# Fitting a minibinder to a polyketide cyclase

The binder covers a helical patch on a polyketide cyclase from Actinomycetes. Aliphatic and aromatic side chains share this surface with acidic, basic and neutral polar ones.

Target sequence: MARLPDEVVAAIGRITIAAGDLELILAWIGADQAGGNAFEVLARPGEPVRAARGSVEFATPEYRQAYLPVVEIAAKLLAKRHAVVSAMWVSEAPDESERRWELLDDKTHVRQLVDPRALDELSRQLLEARNRLVAIVTAQLNNDPVPAP

The starting minibinder, 93 residues long: HLEDLGPEGLERYKKARHLKRKTNFLVIEFITAGKKFAAAPSPELEEAMEGYLEEIEELEKESEPELAEKIREEREFLREVLKALVEAAEEAA

In silico complex, binder last:
């Protein structure tokens, strides 16, 4: 962290916040069918996505068809968040002005070049997925038509 | 246990579950807005949080006494959270 540029640290922070918000709505969706507690679901890694997948299968077909693609998008985005947050950050540039930051994936050990704009795009996508889920939940709770994609 | 309820008991159970679902969703939306407010206070986020509390209050009024009491306790706690967030933002200004 002390070696990362401030803009990268801030972008990671935004990813972390957006992912947390997305996981919370997924946890609520997941807990809904089981009659459980969303915060208990949230506490277990990977459980929000797993539980949401299970829960949406019990929705009426209209709502299920709206939920499924967004839940799968959310799962992919959260996997990208994991890669960013859990990776080892390294730099191999000869000086600070040419420094490129790479992350070393903790599972595959593959290095990936880090672009601060790509980090901010990830946080935007996490927020968008969250907002789409909230819109579907709101429609479902009010017996309203599924919102347009 | 649910299989032992008559039709009227089942409908009361379904309504209570529905009101609890809506309340829990509004609590989540309140918490999400509160985290954003704590990071970057704004009148818009304060108004949103007030709106969520008002919606929770309406669900409280629709609920039978036992559920209404639980909803009221949650709403009052969230009201105190909002008050603390606003006071902290005003002190920082």
């Amino acid at each position: 962290m002390a070696r990362l540029p401030d803009e990268v640290v801030a972008a990671i922070g935004r990813i972390t916040i957006a992912a947390g918000d997305l996981e919370l709505i997924l946890a609520w969706i997941g807990a809904d069918q089981a009659g459980g507690n969303a915060f208990e679901v949230l506490a277990r890694p990977g459980e929000p996505v797993r539980a949401a997948r299970g829960s949406v299968e019990f929705a009426t077909p209209e709502y299920r068809q709206a939920y499924l693609p967004v839940v799968e998008i959310a799962a992919k985005l959260l996997a990208k968040r994991h890669a960013v947050v859990s990776a080892m950050w390294v730099s191999e540039a000869p000086d600070e002005s040419e420094r490129r930051w790479e992350l070393l994936d903790d599972k595959t050990h593959v290095r990936q070049l880090v672009d601060p704009r790509a980090l901010d795009e990830l946080s935007r996508q996490l927020l968008e997925a969250r907002n789409r889920l909230v819109a579907i939940v709101t429609a479902q709770l009010n017996n309203d038509p599924v919102p347009a994609p | 246990h649910l299989e032992d309820l008559g039709p009227e008991g089942l409908e009361r159970y379904k309504k209570a579950r529905h009101l609890k679902r809506k309340t829990n969703f509004l609590v989540i939306e309140f918490i999400t807005a509160g985290k954003k407010f704590a990071a970057a206070p704004s009148p818009e986020l304060e108004e949103a949080m007030e709106g969520y509390l008002e919606e929770i209050e309406e669900l409280e009024k629709e609920s039978e006494p036992e559920l209404a009491e639980k909803i009221r306790e949650e709403r009052e706690f969230l009201r105190e959270v909002l008050k603390a967030l606003v006071e902290a933002a005003e002190e920082a200004a």

The target's hydrophobic residues here include L24, I25, W28, F39, V134, V137 and L141, and its charged ones are D21, D32 and R130. The binder meets the patch with its first helix, where every mutation sits unless noted. Mutations always refer to the binder, and target residues are identified as such.

Each mutant is built on the best design so far, called the reference, and compared with it. All structures and outcomes are computational predictions, and none has been confirmed by experiment.

1. With N24S, the binder is predicted to bind the target more tightly. The asparagine only grazes target W28, whereas the serine forms a hydrogen bond with it. The shorter side chain probably places its hydroxyl where the tryptophan's ring NH can reach it. This mutant becomes the reference.

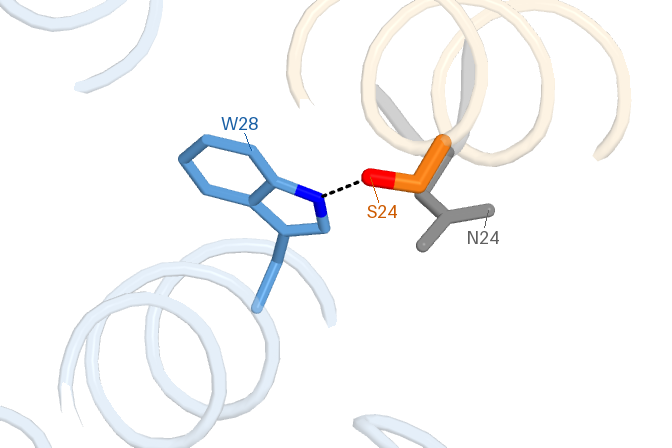
N24S beside target W28, with the old side chain in gray, the new one in orange and the target in blue. These views use one predicted model apiece and draw its polar contacts as dashes; only those that persist from model to model count as bonds in the text.

2. Against the target, the K22E mutant is predicted to perform far worse than the reference. The lysine rests against target L141 and hydrogen-bonds to target N142. With glutamate, the binder cannot be placed reliably, so there are no new contacts to inspect. A shorter, oppositely charged side chain may be unable to do either job. K22 stays.

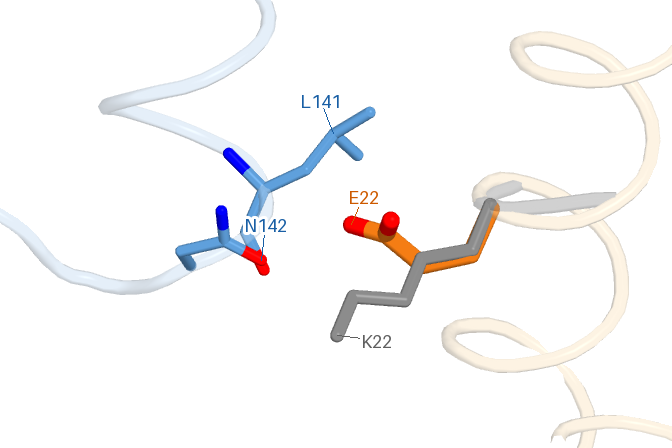
K22E laid onto the earlier design's pose, with target L141 and N142.

3. Relative to the reference, R21H makes the modelled interaction weaker. The arginine lies against target D32 and L141 and forms a salt bridge with the aspartate. Histidine touches target W28, Q33 and L141 but loses that bridge. It is shorter and mostly uncharged, and its new contacts apparently do not make up for the missing charge pair. R21 stays.

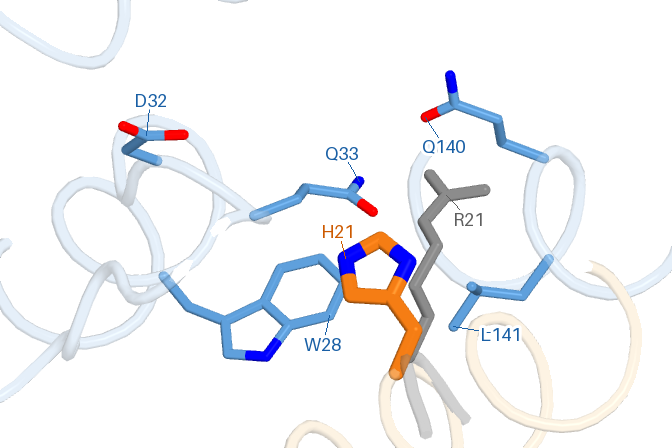
R21H among target W28, D32, Q33, Q140 and L141.

4. The binder with R21E is expected to bind far less avidly than the reference. No trustworthy bound arrangement emerges. The mutation puts a negative charge where arginine pairs with target D32, so attraction has plausibly turned into repulsion. The reference is unchanged.

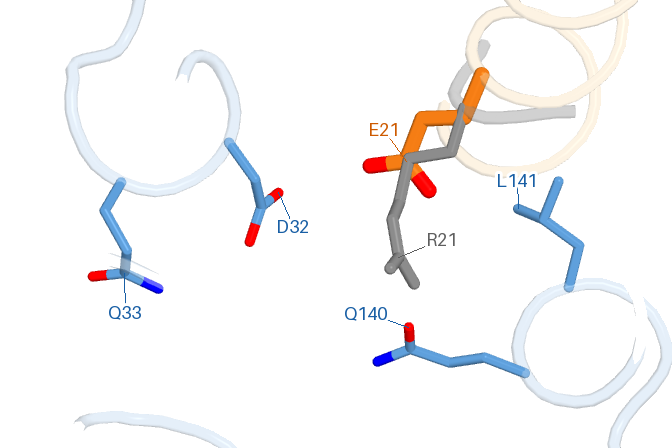
R21E with target D32, Q33, Q140 and L141.

5. All told, the E29Q mutant shows about the same predicted binding as the reference. The glutamate's salt bridge with target R130 becomes a hydrogen bond, and its contact with target V134 goes. Elsewhere, binder I28 gains contact with target I25, while binder K22 and F25 lose their packing against target L141 and V134, respectively. Binder T32 also loses its hydrogen bond to target R130. Despite this reshuffling, a neutral polar side chain seems adequate at position 29. E29 is retained.

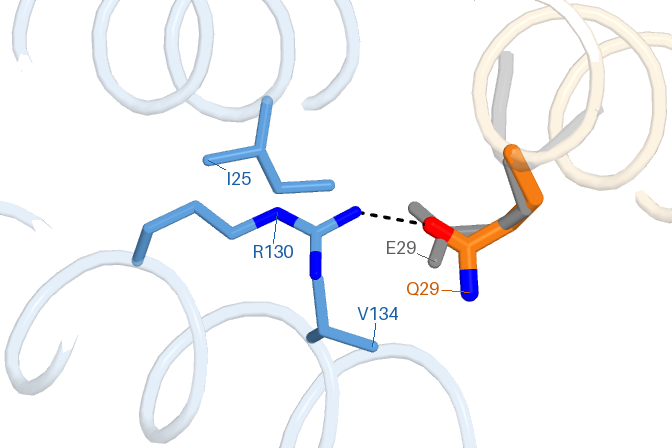
E29Q with target I25, R130 and V134.

6. It seems from the prediction that the mutant carrying I28V and I31V binds more strongly than the reference. Binder position 28 keeps target L24 and W28 but gives up target F39. Position 31 keeps target F39 and adds target L24, and the binder's unchanged V27 now reaches target F39 too. Valine is one carbon smaller than isoleucine, which may let the helix settle more comfortably on these hydrophobic residues. Neither mutation can be credited alone, and both enter the reference.

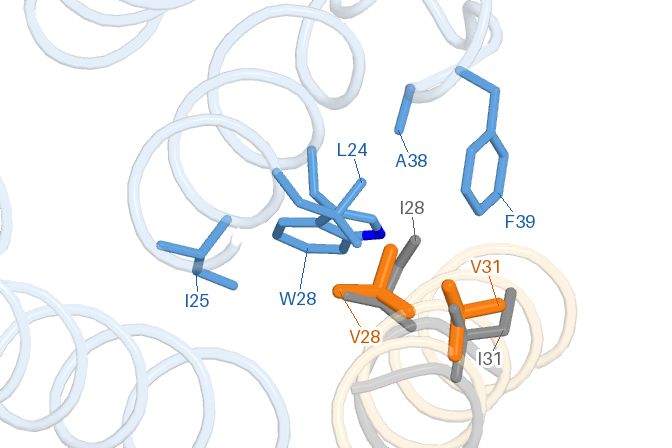
I28V and I31V with target L24, I25, W28, A38 and F39.

7. With T32R, the binder is predicted to bind far less tightly. The threonine sits against target D21 and R130 and hydrogen-bonds to the latter. Arginine touches both as well, but brings its positive charge close to target R130, a likely source of repulsion. Binder K36 takes over from binder K35 in the salt bridge with target D21, and binder F25 and E29 both lose contact with target V134. T32 stays.

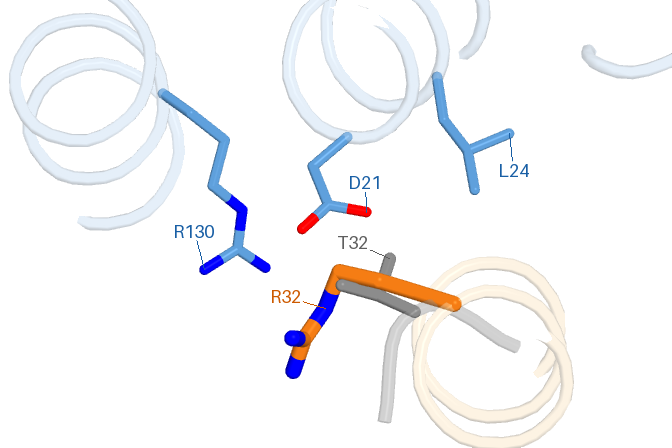
T32R with target D21, L24 and R130.

8. Against the target, the R21Y mutant is computed to perform far worse than the reference. The arginine's salt bridge and packing give way to glancing contacts with target W28, D32 and L141. A rigid, neutral ring seems a poor substitute for a flexible chain with a charged tip. The mutation is dropped.

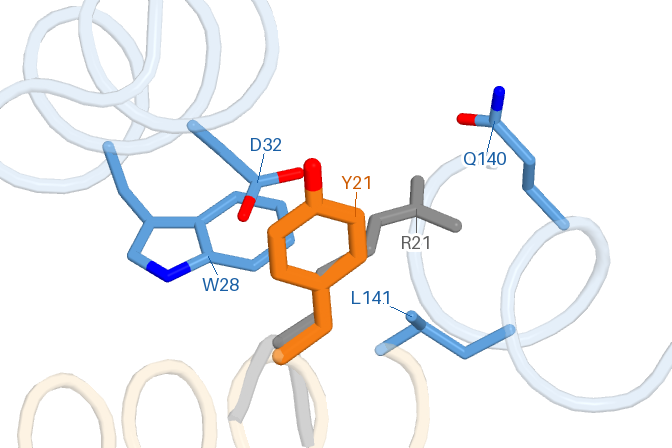
R21Y with target W28, D32, Q140 and L141.

9. Relative to the reference, F25I makes the predicted interaction weaker. The phenylalanine spans target I25, W28, V134, V137 and L141. Isoleucine no longer reaches target I25 or V134, and binder E29 also loses its contact with that valine. Both side chains are hydrophobic, so the difference probably lies in how much surface the broad ring can cover. F25 stays.

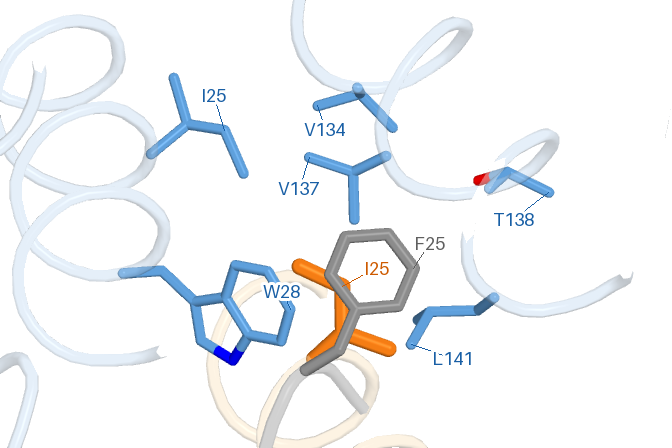
F25I among target I25, W28, V134, V137, T138 and L141.

10. The binder with R21Y and K36H is expected to bind less avidly than the reference. Tyrosine replaces the salt bridge to target D32 with a hydrogen bond. Histidine hydrogen-bonds to target D21, which the lysine only brushes. Binder H18 gains packing and a backbone hydrogen bond with target L141, while binder T32 loses its hydrogen bond to target R130. The setback is smaller than with R21Y alone, suggesting that K36H offsets some of it. Neither mutation is kept.

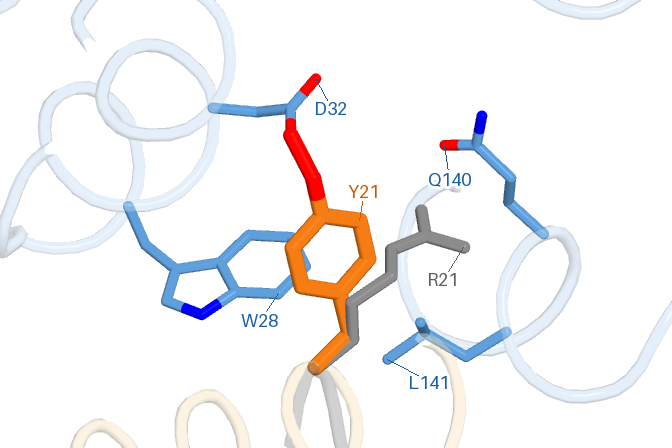
The R21Y mutation of this pair, with target W28, D32, Q140 and L141.

11. All told, the K20I mutant is predicted to bind far more weakly. The lysine has no consistent contact with the target, and the mutant's position on the target is uncertain, so the contacts do not explain this result. K20 stays.

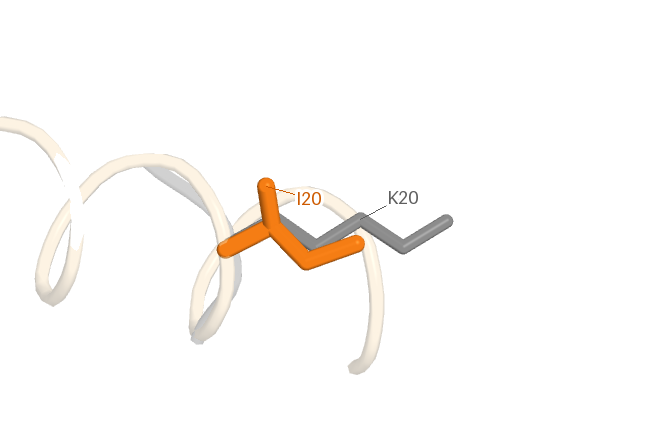
K20I laid onto the earlier design's pose, with no target residue close enough to draw.

12. It seems that the K36N mutant, as modelled, binds more strongly than the reference. The lysine only skims target D21 and L127, while the asparagine hydrogen-bonds to that aspartate. A short amide may hold a donor in place better than a long, mobile lysine does. The gain comes even though binder T32 loses both its packing and its hydrogen bond with target R130. K36N joins the reference.

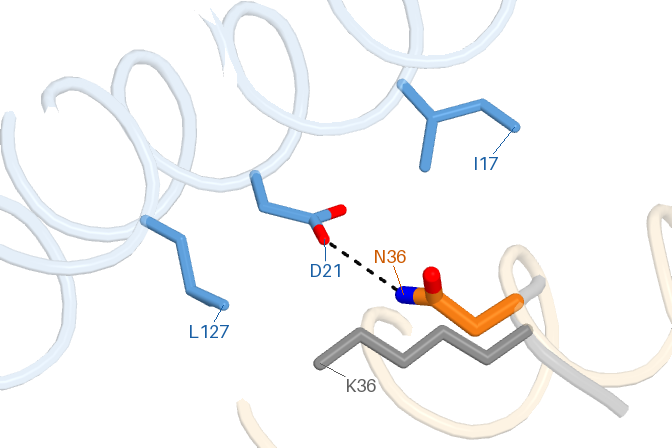
K36N with target I17, D21 and L127.

13. With R12K and E62Q, the binder is predicted to bind about as tightly as the reference. Position 12 lies in the binder's first helix and position 62 in its second. Neither engages the target consistently before or after, which fits the lack of effect from these conservative swaps. They are not carried forward.

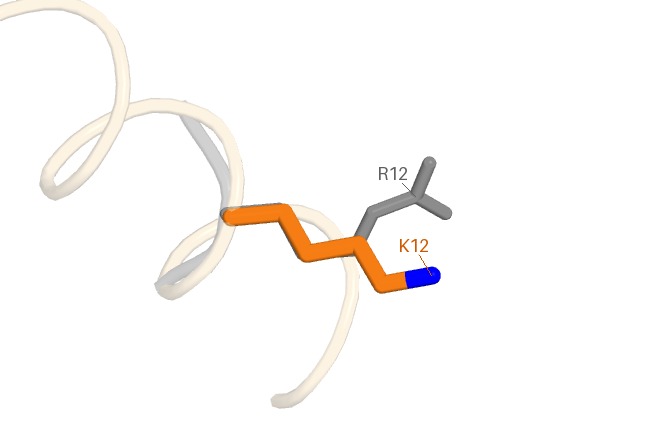
The R12K mutation of this pair, with no target residue near enough to show.

14. Against the target, the mutant with T32K and N36K is predicted to perform far worse than the reference. In the reference, binder T32 leans on target D21 and binder N36 hydrogen-bonds to it, but the mutant yields no dependable placement. N36K merely restores the previous reference, which sits well on the target, so suspicion falls on T32K. As with T32R, a long positive side chain near target R130 is a plausible cause. Both mutations are dropped.

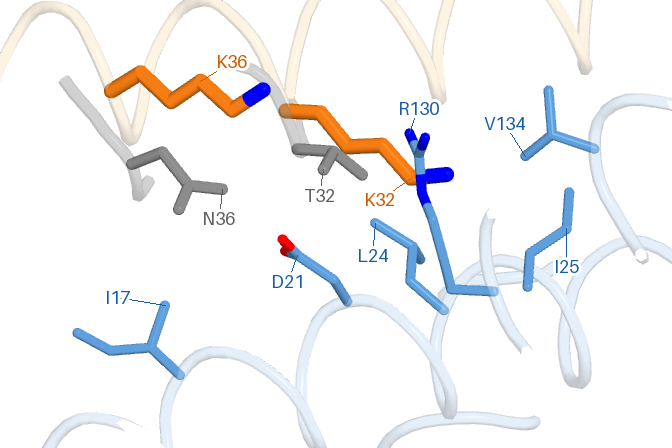
T32K and N36K with target I17, D21, L24, I25, R130 and V134.

15. Relative to the reference, K22G makes the computed interaction weaker. In this reference the lysine touches target L141 and N142 only lightly, and glycine makes no lasting contact. Losing that light touch may matter, and glycine also tends to destabilize helices. K22 stays.

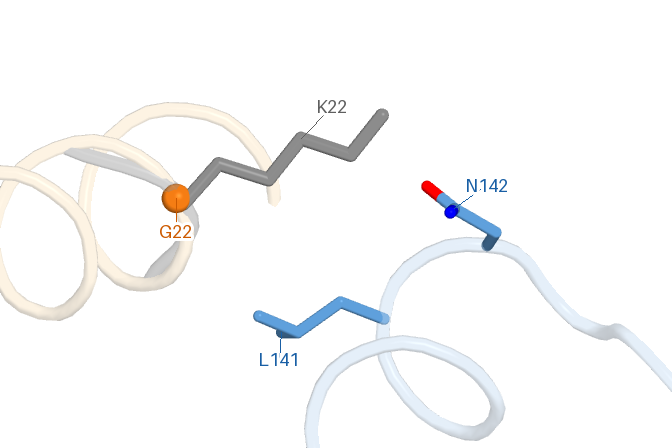
K22G with target L141 and N142.

The best design overall is mutant 12, which carries N24S, I28V, I31V and K36N. It is predicted to bind far better than the start, and its interface is modelled with confidence.

Final sequence: HLEDLGPEGLERYKKARHLKRKTSFLVVEFVTAGKNFAAAPSPELEEAMEGYLEEIEELEKESEPELAEKIREEREFLREVLKALVEAAEEAA

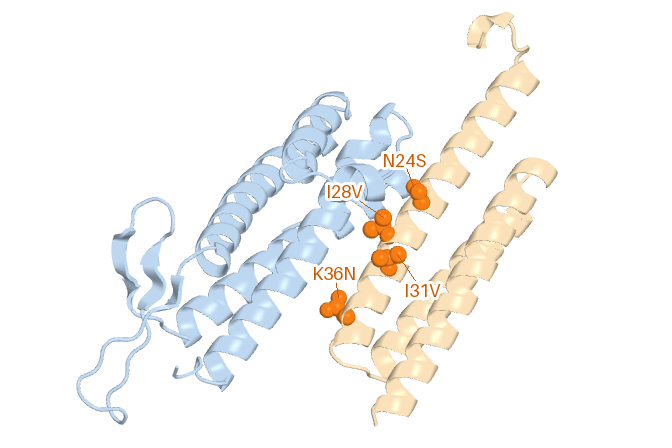
The final complex, with the target in pale blue, the binder in pale orange and the side chains that differ from the start as orange spheres.

For this target, the predictions favor a binder helix with a closely fitted hydrophobic middle and polar partners at either end. In the middle, binder F25 supplies a broad aromatic ring across target I25, W28, V134, V137 and L141. Binder V27, V28 and V31 together cover target L24, W28 and F39, with valines at 28 and 31 preferred as a pair over isoleucines. A small hydroxyl at binder position 24 adds a hydrogen bond to target W28.

At one end, the predictions favor arginine at binder position 21 to pair with target D32. At the other, target D21 takes a salt bridge from binder K35, a hydrogen bond from binder N36 and packing from the compact binder T32. Target R130 accepts either glutamate or glutamine at binder position 29.

The binder changes that the predictions disfavor are long positive side chains at 32, rings or an acid at 21, a smaller aliphatic side chain at 25, and glutamate or glycine in place of K22. They also favor keeping lysine over isoleucine at 20, although no contact shows why.